# Mutating a nanobody against a Thermus YlxR domain-containing protein

The target is a YlxR domain-containing protein from Thermus: MKHVPIRMCVACRRRRPKGELLRILVTEEGFVIDPSGKRPGRGAYVCPDSPECRSEKRLRRFAGAKARALAEALAAYLGGEDGQGKDLPAG

The starting nanobody, numbered sequentially rather than by an antibody scheme, is: DVQLVESGGGLVQPGGSLRLSCAASGDLIVIVRAGWYRQAPGKQRELVATITGRGGTNYADSVKGRFTISRDNAKNTVYLQMNSLRPEDTAVYYCNAVIIDAGLRKGNYWGQGTLVTVSS

A model of the two together, with the target as the first chain:
């Protein structure tokens, strides 16, 4: 039998096999998405398959004042964010 | 720091094809959305194509059906495939991307441009 490491999603707090979760490195300057799961440093984990787990509301306990920025980054990384504001120049 | 660099421009005959690349480098987390723009001599820069985080695309009427914007998030690169090129497509092509960097700051970045010349 193969042991599978279990981690908890910081947003929904459900426990899942580590390989099912997206790893985020926590640095003093912010957060770095670590899809390989191999980068050194303090890691946190989030469900990549649930839009609720990348919302500002669900991330606030973990990320505090940075929850909105982290939610936006995760939504953009995972392809779930669309149409928020007009950030691109008209010309 | 984050930088965008365009490549793939050059001289091509009418009816030909080119593929432009816009590669983002530096301490970035993600390209949120991106667009290709072009500026012909003596003209204002115009929007050519856009792509969102979910892959939704929009095109200027003048390029619909001929140009395709795409992205490769693993490579932090945005592409513009240009087919059936015409002399009026001659311009310097720029990419702009909304990028979130490692410090969670969101900003717009421009590349330096790549020249596309369509001529007989």

All structures and binding effects described here are computed predictions, not experimental measurements.

## Tyrosine in place of Gly53, phenylalanine in place of Ile100

For this variant, with new aromatic rings in CDR2 and CDR3, the predicted strength of binding persists. Neither it nor the starting design can be placed reliably on the target, so contacts cannot be compared. The starting design remains the reference, the best design so far and the basis for further mutations.

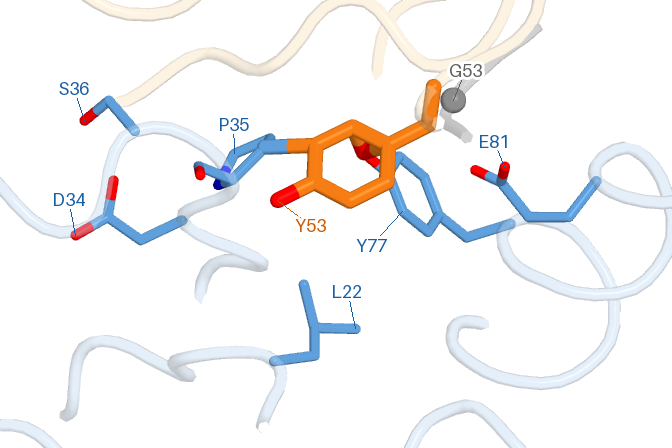
Tyr53 (orange) in place of Gly53 (gray, overlaid) is shown with target residues (blue) including Pro35, Tyr77 and Glu81. Throughout, dashed lines are the polar contacts of just the one model drawn; the text counts only contacts that most of the models share.

## Leucine in place of Gly53, tyrosine in place of Arg54, phenylalanine in place of Ile100

This variant is predicted to be affinity-lowering. It makes CDR2 more hydrophobic and removes a positive charge, but its position on the target is too uncertain to explain the loss. The mutations are dropped.

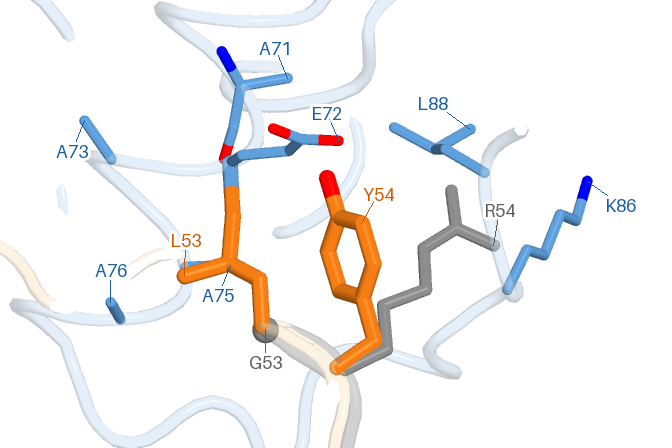
Leu53 and Tyr54 replace Gly53 and Arg54, shown with target Glu72, Ala76 and Leu88.

## Leucine in place of Arg33, valine in place of Gly53, alanine in place of Leu104

With these mutations in place, one in each CDR, the modelled binder appears to match the reference. There is still no dependable binding mode, so the tie says little about these side chains. The reference stands.

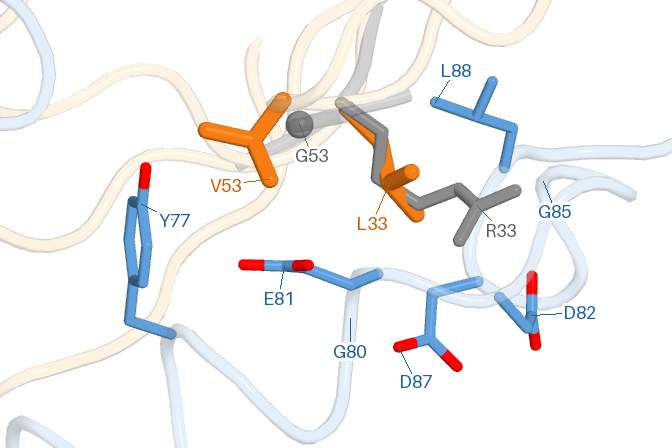
Leu33 and Val53 replace Arg33 and Gly53, shown with target Tyr77, Asp87 and Leu88.

## Aspartate in place of Asn96, glutamate in place of Lys106

For the Asp96 and Glu106 variant, the computed strength of binding shrinks. CDR3 becomes more negative, but no trustworthy contacts link that charge to the result. Neither mutation is kept.

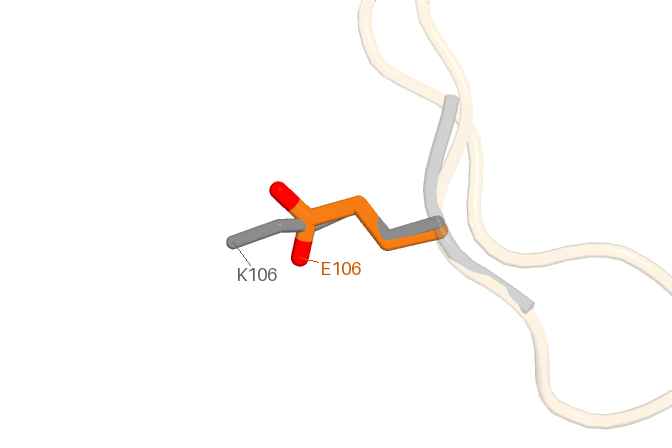
Glu106 replaces Lys106, with no target residue near enough to draw.

## Serine in place of Thr50, lysine in place of Gly53, threonine in place of Arg54

This CDR2 variant is predicted to be affinity-enhancing and becomes the reference. A defined binding mode now emerges. Lys53 lies against target Tyr77 and Leu78, hydrogen-bonds to the backbone of that tyrosine and forms a salt bridge with target Asp82, using both its hydrocarbon stem and its charged tip. Thr54 also hydrogen-bonds to target Asp82, while Ser50 grazes target Leu88. The three mutations arrive together, so none earns separate credit.

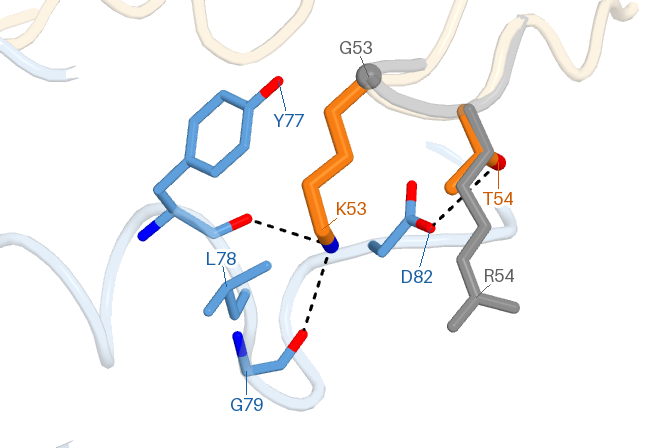
Lys53 and Thr54 replace Gly53 and Arg54, shown with target Tyr77, Leu78 and Asp82.

## Asparagine in place of Leu28, alanine in place of Lys53

With Asn28 and Ala53 in place, the binder is predicted to outbind the reference by a wide margin, and both are carried forward. In CDR1, Asn28 rests on target Val32 as leucine did. Ala53 gives up the lysine's polar bonds and its contact with target Leu78, but still meets target Tyr77.

Elsewhere, binder Arg33 gains a hydrogen bond to the backbone of target Ala76, and framework Asn73 reaches target Pro35, while binder Asp27 loses a backbone hydrogen bond to target Arg39. A methyl group at position 53 may let the binder seat better, although Asn28 could also be responsible.

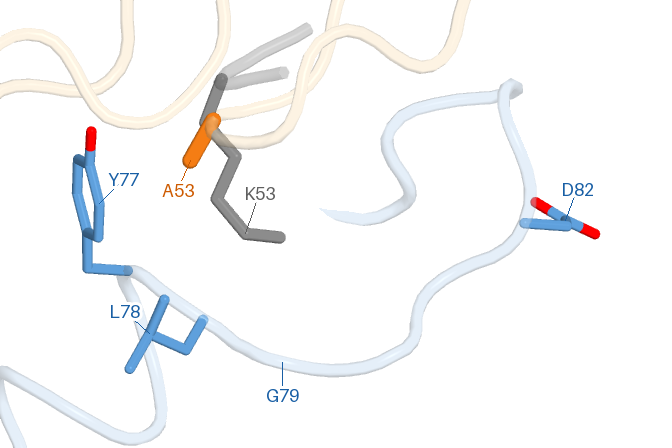
Ala53 replaces Lys53, shown with target Tyr77, Leu78 and Asp82.

## Tyrosine in place of Val30, isoleucine in place of Thr54

For the Tyr30 and Ile54 variant, the expected strength of binding shrinks sharply. In the reference, CDR1's Val30 nestles among target Ile33, Pro35 and Tyr77, whereas Thr54 only brushes target Leu78. The variant has no reliable placement, perhaps because tyrosine overfills the valine's space, and it is discarded.

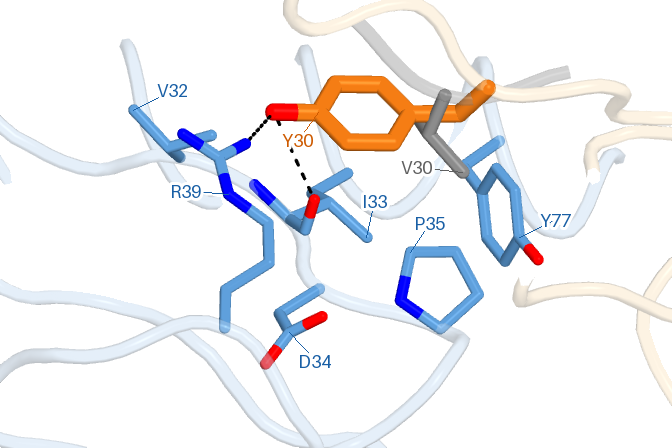
Tyr30 replaces Val30, shown with target Ile33, Pro35 and Tyr77.

## Isoleucine in place of both Gly35 and Ala102

This variant is computed to be affinity-preserving, and the reference stays. In CDR3, Ala102 skims target Glu29 and Phe31; Ile102 presses against target Glu29 and Gly30, and binder Leu104 gains contact with target Phe31. In CDR1, however, Ile35 loses glycine's faint touch on target Leu88, and binder Arg33 releases target Ala76, Asp87 and Leu88. The gains and losses plausibly cancel.

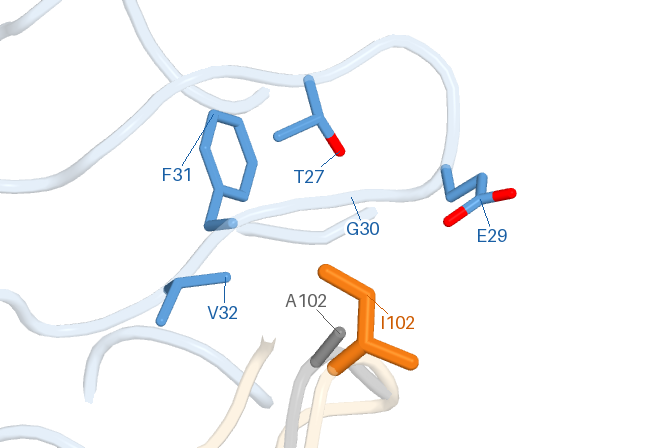
Ile102 replaces Ala102, shown with target Glu29, Gly30 and Phe31.

## Alanine in place of Val98, arginine in place of Leu104

With Ala98 and Arg104 in CDR3, the modelled binder falls far below the reference and is set aside. Val98 ordinarily touches target Asp87, and Leu104 covers a helical patch of target Ala69, Leu70 and Ala73. Shortening the first and bringing charge to the nonpolar patch could each explain why the binding mode becomes uncertain.

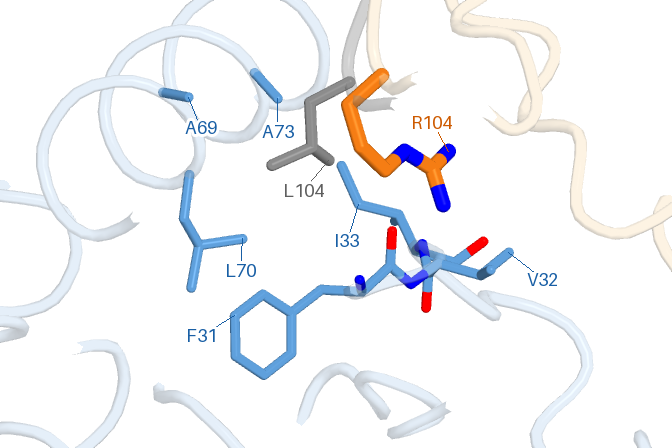
Arg104 is overlaid on Leu104, with target Ala69, Leu70 and Ala73.

## Glutamine in place of Ile29, isoleucine in place of Val30, leucine in place of Asn108

For this variant, the predicted strength of binding drops steeply, and the reference holds. Gln29 loses the backbone hydrogen bond that Ile29 makes to target Arg39, while Ile30 keeps valine's partners. In CDR3, Leu108 trades light contact with target residues 87 to 89 for packing against target Pro89. Binder Thr52 and Thr54 gain hydrogen bonds to target Glu81. A loosened CDR1 may outweigh these gains, but the contacts do not fully explain so large a loss.

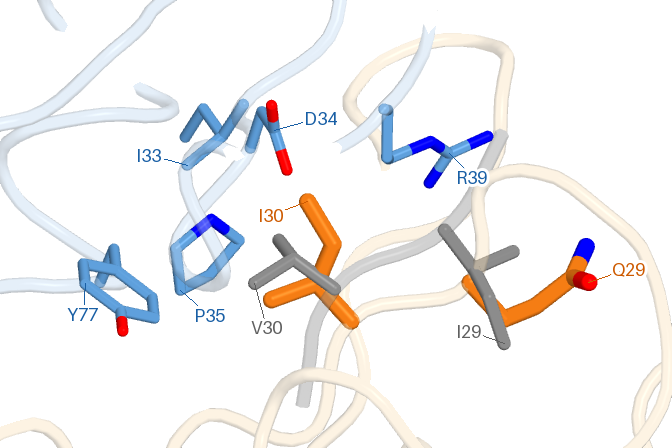
Gln29 and Ile30 replace Ile29 and Val30, shown with target Pro35, Arg39 and Tyr77.

## Histidine in place of Arg33, tyrosine in place of Leu104

This variant is predicted to be strongly affinity-lowering and is not kept. His33 touches target Gly80, Gly85 and Leu88 but, being shorter and mostly neutral, lacks arginine's salt bridge to target Asp87 and hydrogen bond to target Ala76. Tyr104 retains target Ala69 but leaves target Leu70 and Ala73 for target Phe31, bonding to its backbone. Binder Asn108 also bonds to the backbone of target Asp87. The new hydrogen bonds seem a poor exchange for the ion pair and helix packing.

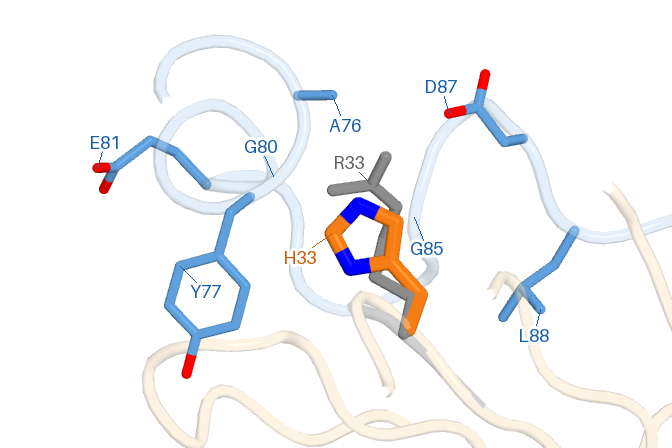
His33 replaces Arg33, shown with target Ala76, Asp87 and Leu88.

## Arginine in place of Ala53, glycine in place of Leu104

With Arg53 and Gly104 in place, the binder is expected to underperform the reference severely, and its placement becomes unreliable. Glycine removes the side chain covering the target helix, and arginine may crowd target Tyr77. Both are dropped.

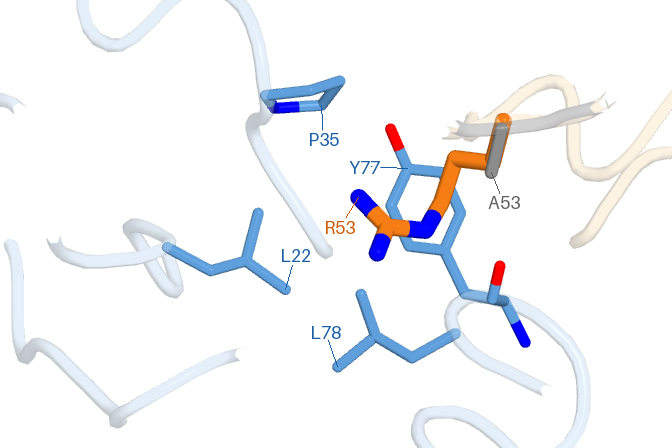
Arg53 is overlaid on Ala53, with target Pro35, Tyr77 and Leu78.

## Phenylalanine in place of Gly35, serine in place of Ile100

For the Phe35 and Ser100 variant, the computed strength of binding shrinks greatly, with no clear binding mode. Ile100 normally leans on target Ala73, a nonpolar contact that serine probably cannot sustain. A ring at position 35 may also lack room near target Leu88. The reference is unchanged.

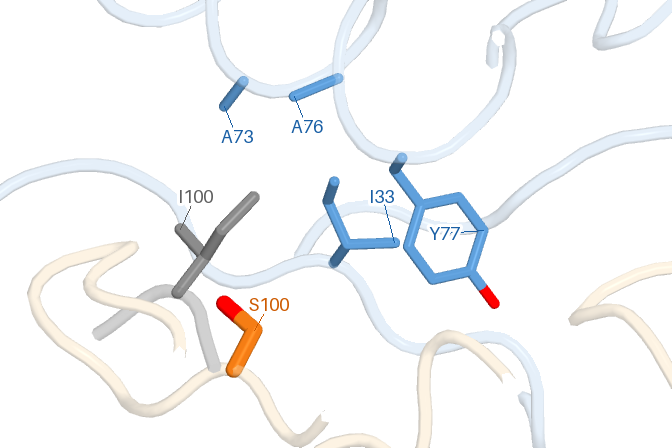
Ser100 replaces Ile100, shown with target Ala73, Ala76 and Tyr77.

## Phenylalanine in place of Ala53, aspartate in place of Thr54, methionine in place of Leu104

This variant is modelled as strongly affinity-lowering and is discarded. Its contacts cannot be assigned. Possible causes include bulk beside target Tyr77, negative charge near the target's acidic loop, and a more flexible side chain on its helix.

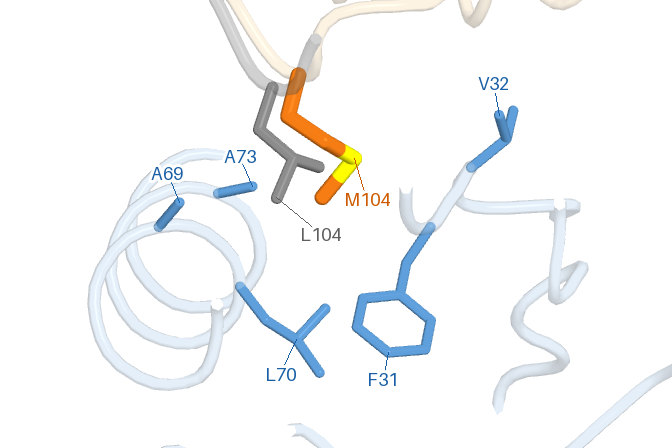
Met104 replaces Leu104, shown with target Ala69, Leu70 and Ala73.

## Phenylalanine in place of Ala53, methionine in place of both Thr57 and Val98

With these larger residues in place, the binder is predicted to trail far behind the reference, which stays. Its orientation is unresolved. Thr57 in CDR2 has no lasting contact to lose, so crowding of target Tyr77 by Phe53, or of target Asp87 by Met98, seems the likelier cause.

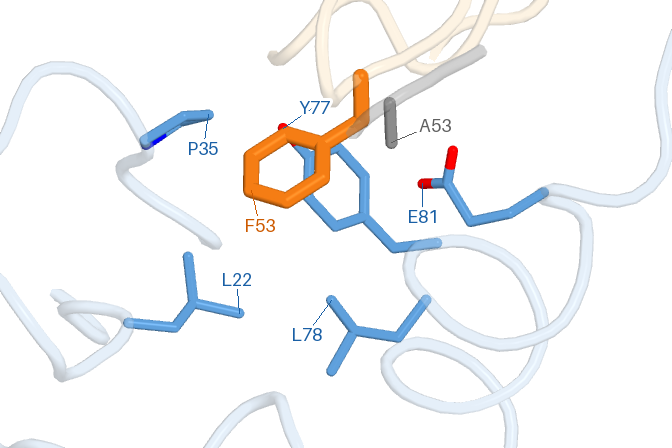
Phe53 replaces Ala53, shown with target Pro35, Tyr77 and Leu78.

## Leucine in place of Asn28, threonine in place of Ser50, arginine in place of Gly103

For this variant, the expected strength of binding falls sharply, and no dependable complex remains. In the reference, Asn28 meets target Val32, Ser50 grazes target Leu88, and CDR3's Gly103 has no regular partner. These modest contacts do not explain the loss. Nothing is carried forward.

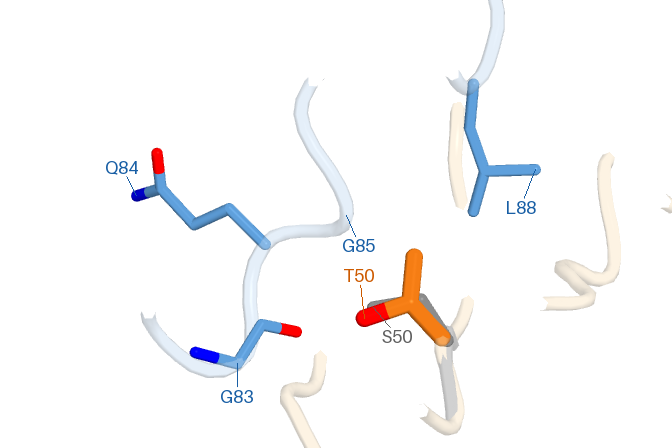
Thr50 is overlaid on Ser50, with target Gln84, Gly85 and Leu88.

## Tryptophan in place of Ile29, serine in place of Val32, isoleucine in place of Gly35

This CDR1 variant is predicted to lower affinity greatly and is dropped. Ser32 keeps valine's contact with target Tyr77 and adds a hydrogen bond to its backbone, but the binder shifts. Position 29 loses target Arg39, Asn28 loses target Val32, Arg33 loses target Ala76 and Leu88, and Ile35 finds no lasting partner. One new bond apparently cannot offset disruption along the loop.

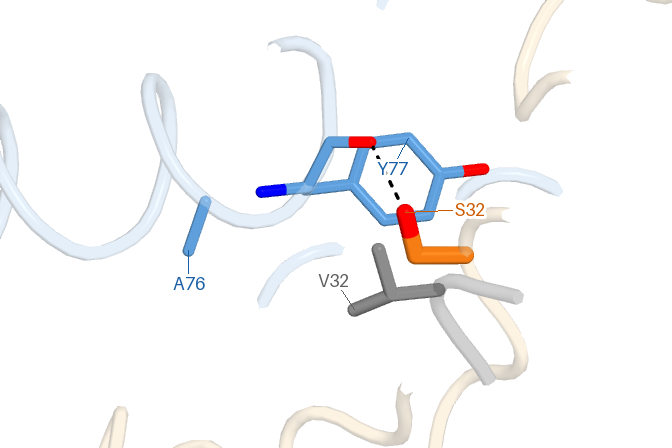
Ser32 replaces binder Val32, shown with target Ala76 and Tyr77.

## Threonine in place of Ser50, arginine in place of Thr54

With Thr50 and Arg54 restored, the modelled binder appears to outbind the reference and takes its place. Threonine, with its extra methyl group, sits against target Leu88, which serine only grazes. Arg54 exchanges a marginal touch on target Leu78 for a salt bridge with target Glu81. Either or both could supply the gain.

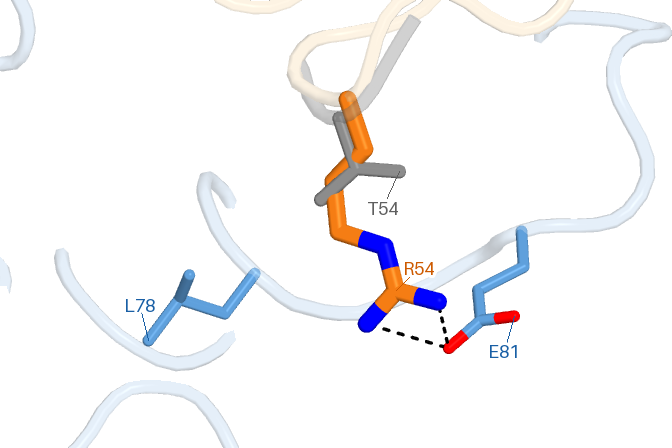
Arg54 replaces Thr54, shown with target Leu78 and Glu81.

## Leucine in place of Asn28, serine in place of Gly103

For the Leu28 and Ser103 variant, the predicted strength of binding shrinks greatly, placement becomes uncertain, and the reference stands. Both leucine and asparagine at position 28 contact target Val32 in earlier designs, so that contact offers no explanation. Gly103 may permit a backbone turn that positions Leu104. Because both returns to Leu28 also replace this glycine, the effects cannot be separated.

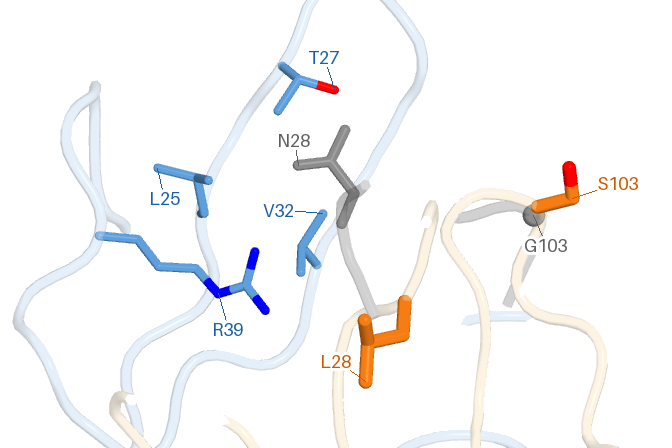
Leu28 and Ser103 are overlaid on Asn28 and Gly103, with target Thr27, Val32 and Arg39.

## The resulting design and what the target favors

The best design overall is the reference with Thr50 and Arg54 restored: DVQLVESGGGLVQPGGSLRLSCAASGDNIVIVRAGWYRQAPGKQRELVATITARGGTNYADSVKGRFTISRDNAKNTVYLQMNSLRPEDTAVYYCNAVIIDAGLRKGNYWGQGTLVTVSS

It is predicted to bind far better than the start, with a confidently modelled interface, yet differs only by asparagine in place of Leu28 and alanine in place of Gly53.

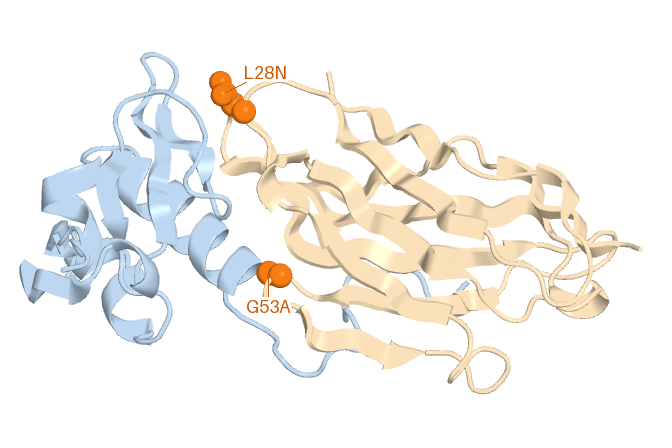
The final complex shows the target in pale blue and the binder in pale orange, with side chains that differ from the start as orange spheres.

The predictions favor compact nonpolar side chains around target Tyr77, supplied by binder Val30, Val32 and Ala53, and aliphatic ones on the helical patch around target Ala73, supplied by Ile100 and Leu104. In CDR1, they favor keeping Asn28 against target Val32 and the backbone of Ile29 bonded to target Arg39.

Along the target's acidic C-terminal loop, long positive side chains are favored: binder Arg54 pairs with target Glu81, and Arg33 and Lys106 with target Asp87. Binder Thr50, Asn96 and Val98, with framework Tyr37, Arg45 and Trp110, cradle the stretch from target Asp87 to Gly91.

Because every variant combines mutations, the cautions for single positions are inferences. The predictions disfavor bulky residues at binder positions 30 and 53, small or polar replacements at 100 and 104, changing Asn28 and Gly103 together, and giving up established packing or salt bridges for extra hydrogen bonds.